Side-chain changes in a nanobody against a GNAT family N-acetyltransferase

The target is an N-acetyltransferase from Actinomycetota, possibly one domain of a larger protein: MDGAATRVSFRFATQDDVPAIVALVESAYRGDGSRIGWTTEADLLHGQRTDAAMVAESMSRPGLYVLLAFDGGEMVGSCELSDPSVAPQSPRGSGRAAYLGMFAVQPSLQGAGVGRAILEEAVRIARDEWGADALELTTIRQREDLIAWYERRGFTRTGEYRAFPYGDERYGKPQRDDLEQAVLSRPLR

The binder starts as this nanobody: EVQLVESGGGLVQAGGSLRLSCAASGSTVKNNNMGWYRQAPGKQRVVVASILSSGLTVYSNSVKGRFTISRDNAKNTVYLQMNSLKPEDTAVYYCWLKDPNNRVYWGQGTQVTVSS

Folding the sequences together gives this model.
Amino acid sequence: MDGAATRVSFRFATQDDVPAIVALVESAYRGDGSRIGWTTEADLLHGQRTDAAMVAESMSRPGLYVLLAFDGGEMVGSCELSDPSVAPQSPRGSGRAAYLGMFAVQPSLQGAGVGRAILEEAVRIARDEWGADALELTTIRQREDLIAWYERRGFTRTGEYRAFPYGDERYGKPQRDDLEQAVLSRPLR
Amino acid sequence: EVQLVESGGGLVQAGGSLRLSCAASGSTVKNNNMGWYRQAPGKQRVVVASILSSGLTVYSNSVKGRFTISRDNAKNTVYLQMNSLKPEDTAVYYCWLKDPNNRVYWGQGTQVTVSS
């Protein structure tokens, strides 16, 4: 791969980063621009928007962080991480599992190793800095390509599924009536 | 060194009110995100209310409309006004502060007991 992925730097977000985070997440998940990236949900969901107030509030909570990835000063990816040792923020707190959410990579850079770099940094933080036993996430069940991508990175399906939150506008307007969220887990030993 | 001291907890009958205070030292309440979590017996610590450095306030659904979080910068104190208290509000209430560098500080907690 080129050197861009190997030169990605990381830091946790501050409140000043909220507008950029919202823009990145929207570009990665929704609309026609997102369709060039593998994280797109444009065919499954319409109208979903990441609310700046929601991002600001969630980052204000103990144990909840947004990890940012930069290439040459440009924000190229992000994910939300929860530290189970500080306070239970996740709807699932089984064992000592960290949770990964809002995983986004700039669409034009997907396939350049940025997503893998972010995921491995999230794993390092959860394992080495937080002492978590696992890293868990949910993703739309119908995204079999994305699930396979996670499986190649050491995640396994837990066998748990959750109903898609139909009627909650924060999750967009579903274009199908069979959406579910699959729960995946990677042991961190 | 940042310290947070809660006060104002106690025993109250259902329908009553209490006001919790969280006095900060070693940092200012003005420039930090602050809030309250609570932990009921045998349960995990859960969010109650937050007040961001911007002044934005957010509440959990279980307390919205009954609780009000506020800040007094001159006294360097955050308050939680709890009205229409219910037995399910019984918990230890913890004040927290998260600074711009993502460092988190907790108070020691104050017990609130709501009798039926």
């Amino acid at each position: 791969m080129d050197g861009a992925a190997t030169r990605v730097s990381f830091r946790f977000a501050t409140q000043d980063d909220v507008p950029a985070i919202v823009a990145l997440v929207e570009s990665a998940y929704r609309g026609d621009g997102s369709r060039i990236g593998w994280t797109t949900e444009a065919d499954l969901l319409h109208g979903q928007r990441t609310d700046a107030a929601m991002v600001a509030e969630s980052m204000s909570r103990p144990g909840l962080y947004v990890l940012l990835a930069f290439d040459g000063g440009e924000m190229v990816g992000s994910c939300e991480l929860s530290d189970p040792s500080v306070a239970p923020q996740s709807p699932r707190g089984s064992g000592r599992a960290a949770y990964l959410g809002m995983f986004a990579v700039q669409p034009s850079l997907q396939g350049a190793g940025v997503g893998r770099a972010i995921l491995e940094e999230a794993v390092r933080i959860a394992r080495d800095e937080w002492g978590a036993d696992a890293l868990e996430l949910t993703t739309i069940r119908q995204r079999e390509d994305l699930i396979a991508w996670y499986e190649r990175r050491g995640f396994t399906r837990t066998g748990e599924y959750r109903a898609f939150p139909y009627g909650d506008e924060r999750y967009g307007k579903p274009q199908r009536d069979d959406l579910e969220q699959a729960v995946l887990s990677r042991p961190l030993r | 060194e940042v310290q947070l001291v809660e006060s104002g907890g106690g025993l109250v009958q259902a329908g009553g009110s209490l006001r919790l205070s969280c006095a900060a030292s070693g940092s200012t309440v003005k420039n930090n995100n602050m809030g309250w979590y609570r932990q009921a017996p045998g349960k995990q610590r859960v969010v109650v209310a937050s007040i961001l450095s911007s002044g934005l306030t957010v509440y959990s659904n279980s307390v919205k409309g009954r609780f009000t979080i506020s800040r007094d910068n001159a006294k360097n104190t955050v308050y939680l006004q709890m009205n229409s208290l219910k037995p399910e509000d019984t918990a230890v209430y913890y004040c927290w502060l998260k600074d711009p560098n993502n460092r988190v500080y907790w108070g020691q907690g104050t017990q609130v007991t709501v009798s039926s």

The site centers on the target's helix end at E57 to S60, the R61–P62 loop and the strand bearing L64 and Y65. The nanobody's CDR1 and CDR2 face the helix, while CDR3 and several framework residues surround the loop. Numbering is sequential along each chain, not by an antibody scheme. All structures and effects on binding here are computed, not measured. Each mutant is made from the working design, the best so far, and compared with it.

The first mutant, W96M/K98F, alters CDR3. W96 lies against target S60 and P62, and K98 hydrogen-bonds to the backbone of target M59, R61 and L64. Computed binding drops sharply, and no reliable pose emerges. Phenylalanine cannot donate those bonds and methionine lacks tryptophan's broad ring, so either change could be responsible.

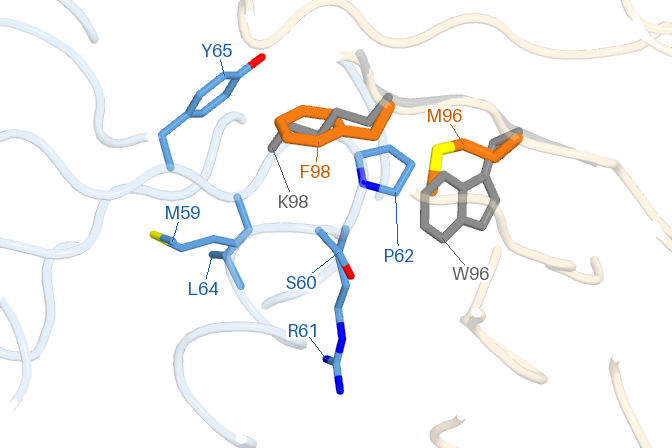
W96M/K98F is overlaid on the earlier pose near target M59 to P62, with old side chains gray, new ones orange and target residues blue. These views use one predicted model apiece and draw its polar contacts as dashes; the text counts only contacts that most of the models share.

S50M/L56I/V104D changes S50, which grazes target E57 and S60, L56, which touches target A53, and V104, which rests on target P62. This mutant ranks far lower and cannot be placed with confidence. A charged aspartate against a nonpolar proline ring is a plausible cost, though the other changes may contribute.

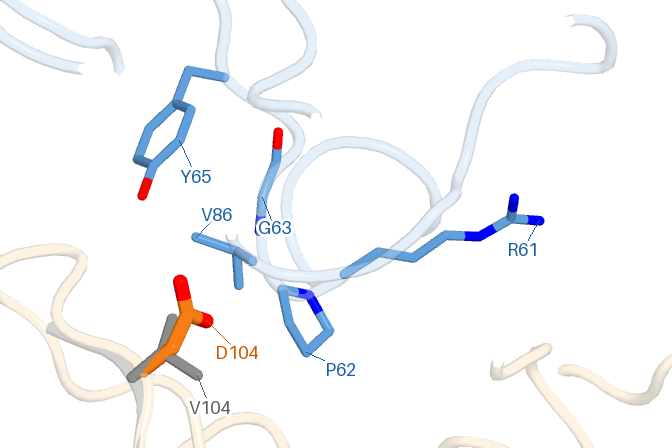
V104D is overlaid on the earlier pose beside target R61, P62 and Y65.

N33K/L52E/L56R puts charges along the helix. N33 in CDR1 contacts target S60, L52 in CDR2 covers target A56, E57 and S60, and L56 meets target A53. The predicted loss is large, with the binding mode unresolved. Glutamate at 52 may be repelled by target E57, and lysine may be too long for position 33.

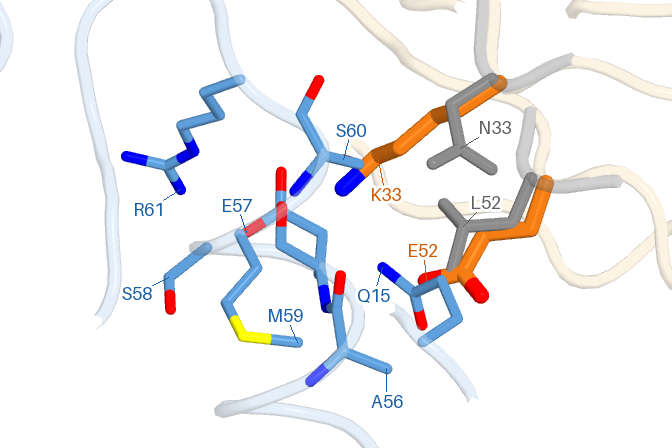
L52E and N33K are overlaid on the earlier pose along target A56 to R61.

N33Q/L52Y/L56G replaces the same residues, which face target A53, A56, E57 and S60, with uncharged ones. Predicted affinity is much lower, and the pose is uncertain. Glycine removes the side chain that met target A53, while glutamine and tyrosine need more room, but these effects cannot be separated.

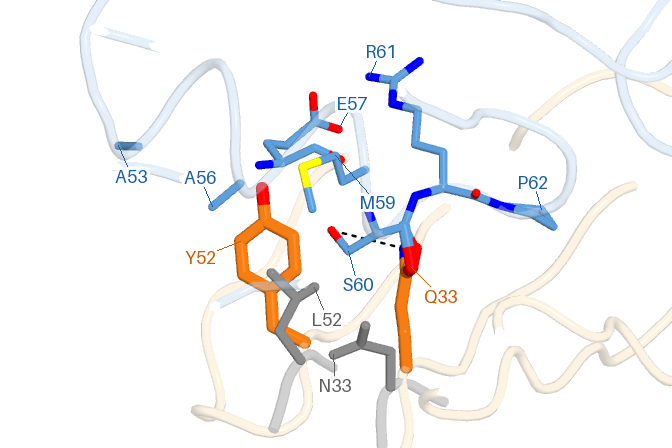
L52Y and N33Q are shown near target A56, E57 and S60.

N33R/L52F leaves L56 alone and changes the two residues that share target S60. Computed binding goes far down, with no dependable placement. Both replacements are larger than the originals, so crowding against the helix is one possible cause.

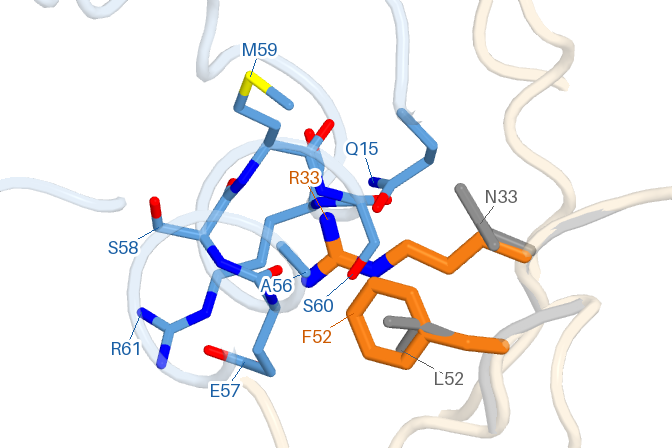
L52F and N33R are overlaid on the earlier pose around target E57 and S60.

L52F/K98R pairs the same change on the helix with a replacement for the lysine that bonds to the backbone of target M59, R61 and L64. Predicted affinity is higher, and this becomes the working design. F52 covers the same residues as leucine did. R98 keeps the backbone bonds and now lies against target M59, R61 and Y65. In the framework, Y37 and V47 gain contact with target R61, and Y37 bonds to the backbone of target P62, while N33 and W96 stop packing against target S60.

Arginine's flat, charged tip suits a cluster of backbone carbonyls, although neither change is tested alone. Since phenylalanine is tolerated here, N33R becomes the likelier problem in the previous mutant.

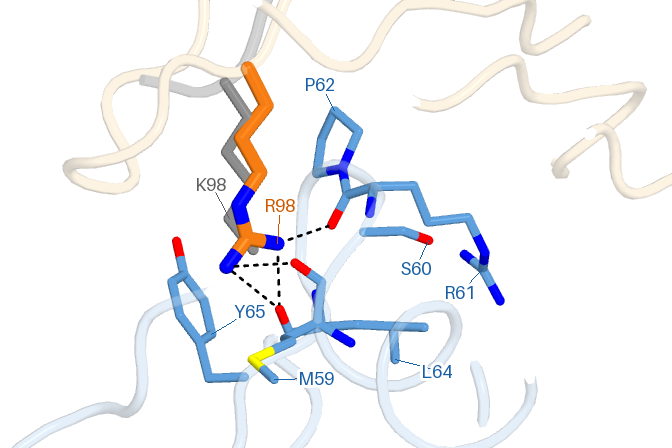
K98R is shown among target M59, R61, L64 and Y65.

L56I/R98N/N102D alters the residue on target A53, the arginine bonded to the target backbone, and N102, which lies against target Y65. The result is a large predicted loss without a trustworthy pose. Asparagine at 98 is neutral and probably too short to span the carbonyls that lysine and arginine reach.

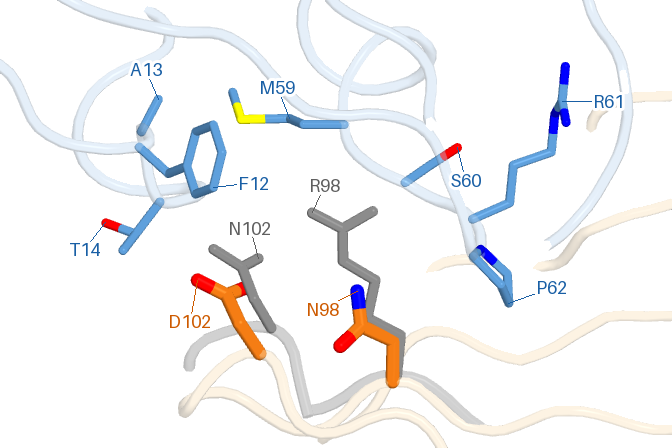
R98N and N102D are overlaid on the earlier pose near target A13 and M59 to P62.

In F52W/N102K, the old residues contact target A56, E57 and S60 on one side of the site and target Y65 on the other. The mutant ranks far lower, and its position is unsettled. Tryptophan may be too bulky for the helix surface, or lysine may fit poorly where the compact asparagine sat.

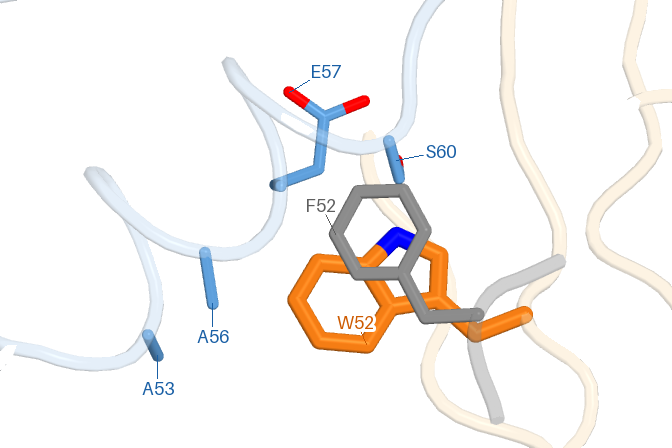
F52W is shown against target A53, A56, E57 and S60.

S50M/V104L enlarges S50, now just brushing target R61, and V104, which sits on target P62. Computed binding falls steeply, and no clear pose is found. Both mutants carrying S50M fare badly, hinting at limited room there, but both also replace V104, so the cause stays open.

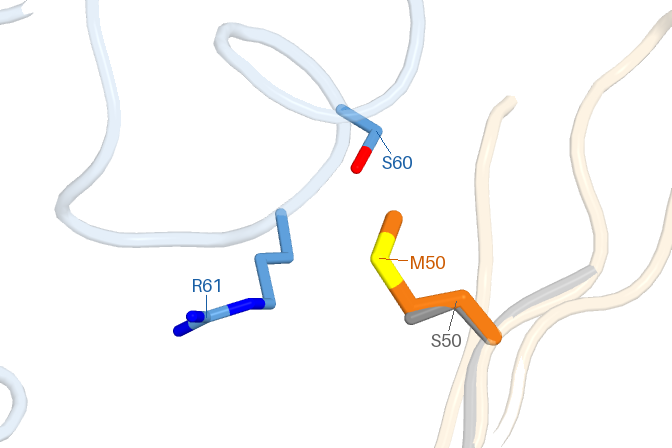
S50M is overlaid on the earlier pose next to target S60 and R61.

R98Y/P100I/N102R rewrites part of CDR3, where R98 bonds to the target backbone, P100 lightly touches target T14 and N102 meets target Y65. Predicted affinity is far lower, with no convincing placement. Tyrosine is unlikely to reproduce arginine's bonds, and losing proline may also loosen the loop.

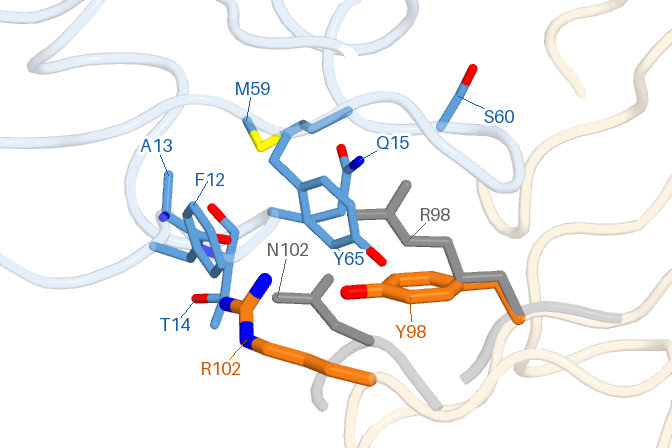
R98Y and N102R are overlaid on the earlier pose near target A13, M59 and Y65.

N33G/V58F changes N33, which in the working design hydrogen-bonds to the backbone of target S60, and V58, which touches target E57. A large predicted loss follows, and the pose is unreliable. Glycine cannot make the side-chain bond, and a rigid ring at 58 may crowd the helix.

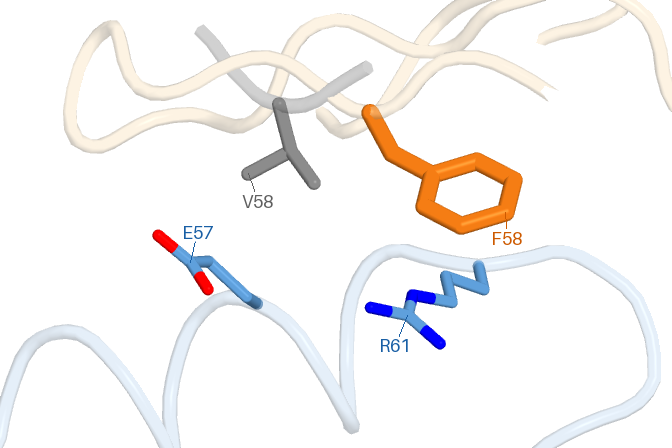
V58F is shown beside target E57 and R61.

F52L/L56K/V58L reworks CDR2, where F52 covers target A56, E57 and S60, L56 meets target A53 and V58 touches target E57. Computed binding goes up, and the mutant takes over as the working design. K56 forms a salt bridge with target E57, L58 lies against that same glutamate, and the restored L52 contacts only target S60. Elsewhere, Y37 reaches target V86 and P100 makes a backbone-to-backbone bond with target Q15, while Q44 loses target P88 and R98 loses target Y65.

Charge pairing is an attractive explanation, but the three changes share the credit. Arginine at 56 appeared in a much lower-ranking mutant alongside N33K and L52E, so a positive charge there is not enough in every setting.

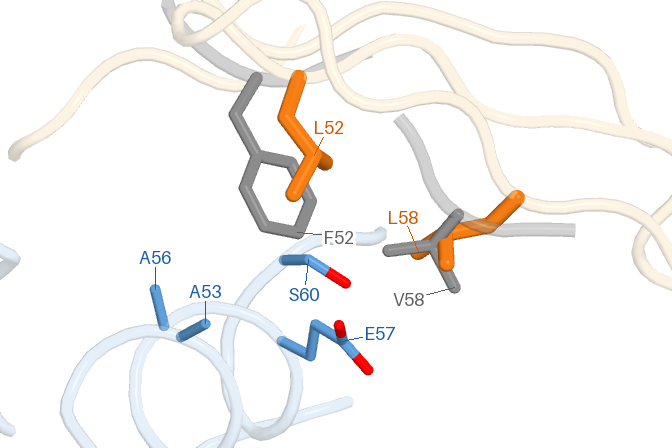
F52L and V58L are shown along target A53, A56, E57 and S60.

N33Q/N102F replaces two asparagines, bonded respectively to the backbone of target S60 and target A13. It ranks much lower and yields no credible pose. Glutamine keeps the amide but may overshoot its partner, and the phenylalanine side chain cannot hydrogen-bond.

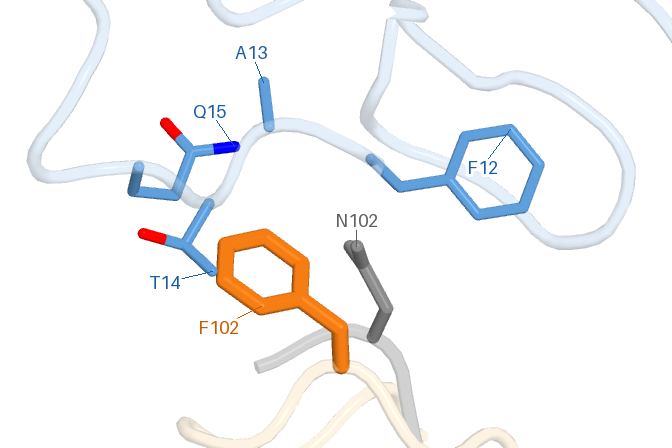
N102F is overlaid on the earlier pose near target F12 to Q15.

R98K/P100R changes the arginine bonded to target M59, R61 and L64, and the proline that touches target Q15 and bonds to its backbone. Predicted affinity is about the same, so the working design stays. K98 retains the backbone bonds but no longer packs against target M59. R100 keeps the contacts with target Q15 and adds a salt bridge to target D16. The changes may offset each other, or both may matter little, since an exposed salt bridge competes with water.

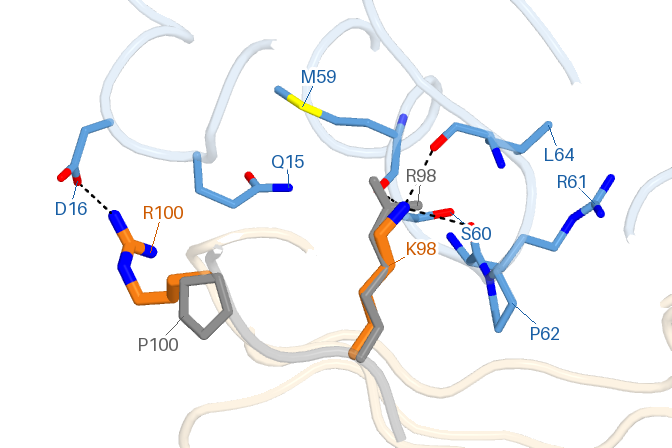
R98K and P100R are shown with target Q15, D16, M59, R61 and L64.

N33H/S50A/N102G alters the asparagines bonded to target S60 and A13, along with the serine that skims target R61. Computed binding goes down heavily, leaving the pose in doubt. Losing the two amides seems a likelier cause than trimming the serine, though no change is isolated.

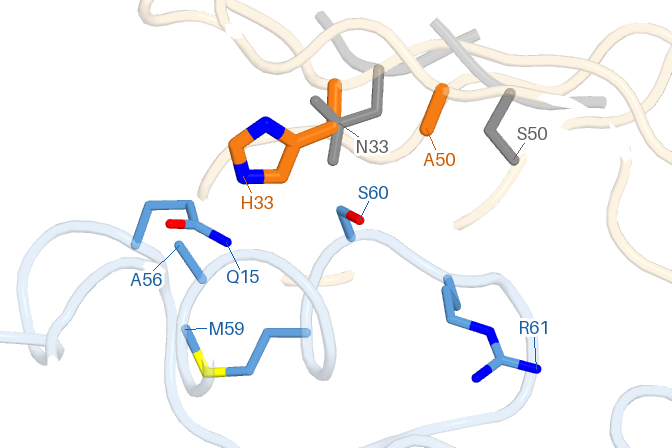
N33H and S50A are shown near target M59, S60 and R61.

The best design overall carries L56K/V58L/K98R, with position 52 back to leucine. Its predicted affinity is far higher than that of the starting nanobody, and its modelled interface is moderately confident.

The final sequence is: EVQLVESGGGLVQAGGSLRLSCAASGSTVKNNNMGWYRQAPGKQRVVVASILSSGKTLYSNSVKGRFTISRDNAKNTVYLQMNSLKPEDTAVYYCWLRDPNNRVYWGQGTQVTVSS

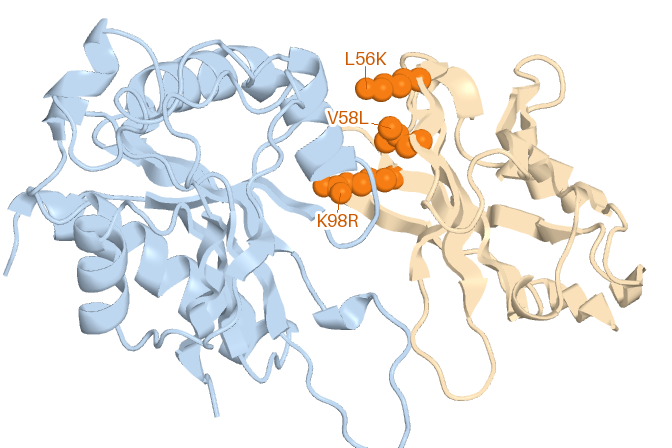
The final complex shows the target in pale blue, the binder in pale orange and side chains that differ from the start as orange spheres.

The predictions favor a binder that satisfies the target's exposed backbone at the helix end. Position 98 calls for a long, positive hydrogen-bond donor, arginine or lysine, to reach target M59, R61 and L64. Asparagines at 33 and 102 bond to the backbone of target S60 and A13, and every mutant replacing either ranks far lower, though always with other changes present.

Around target R61 and P62, the models favor the aromatic and nonpolar surface of binder Y37, V47, W96, V104 and W106. Along the helix they favor leucine or phenylalanine at 52, and lysine at 56 with leucine at 58 facing target E57. Position 100 appears more permissive, keeping its backbone bond to target Q15 as proline or arginine. On the evidence of combined changes, the things to avoid are uncharged residues at 98, replacing either asparagine, acidic residues facing target E57 or P62, and extra bulk at 50 or 104.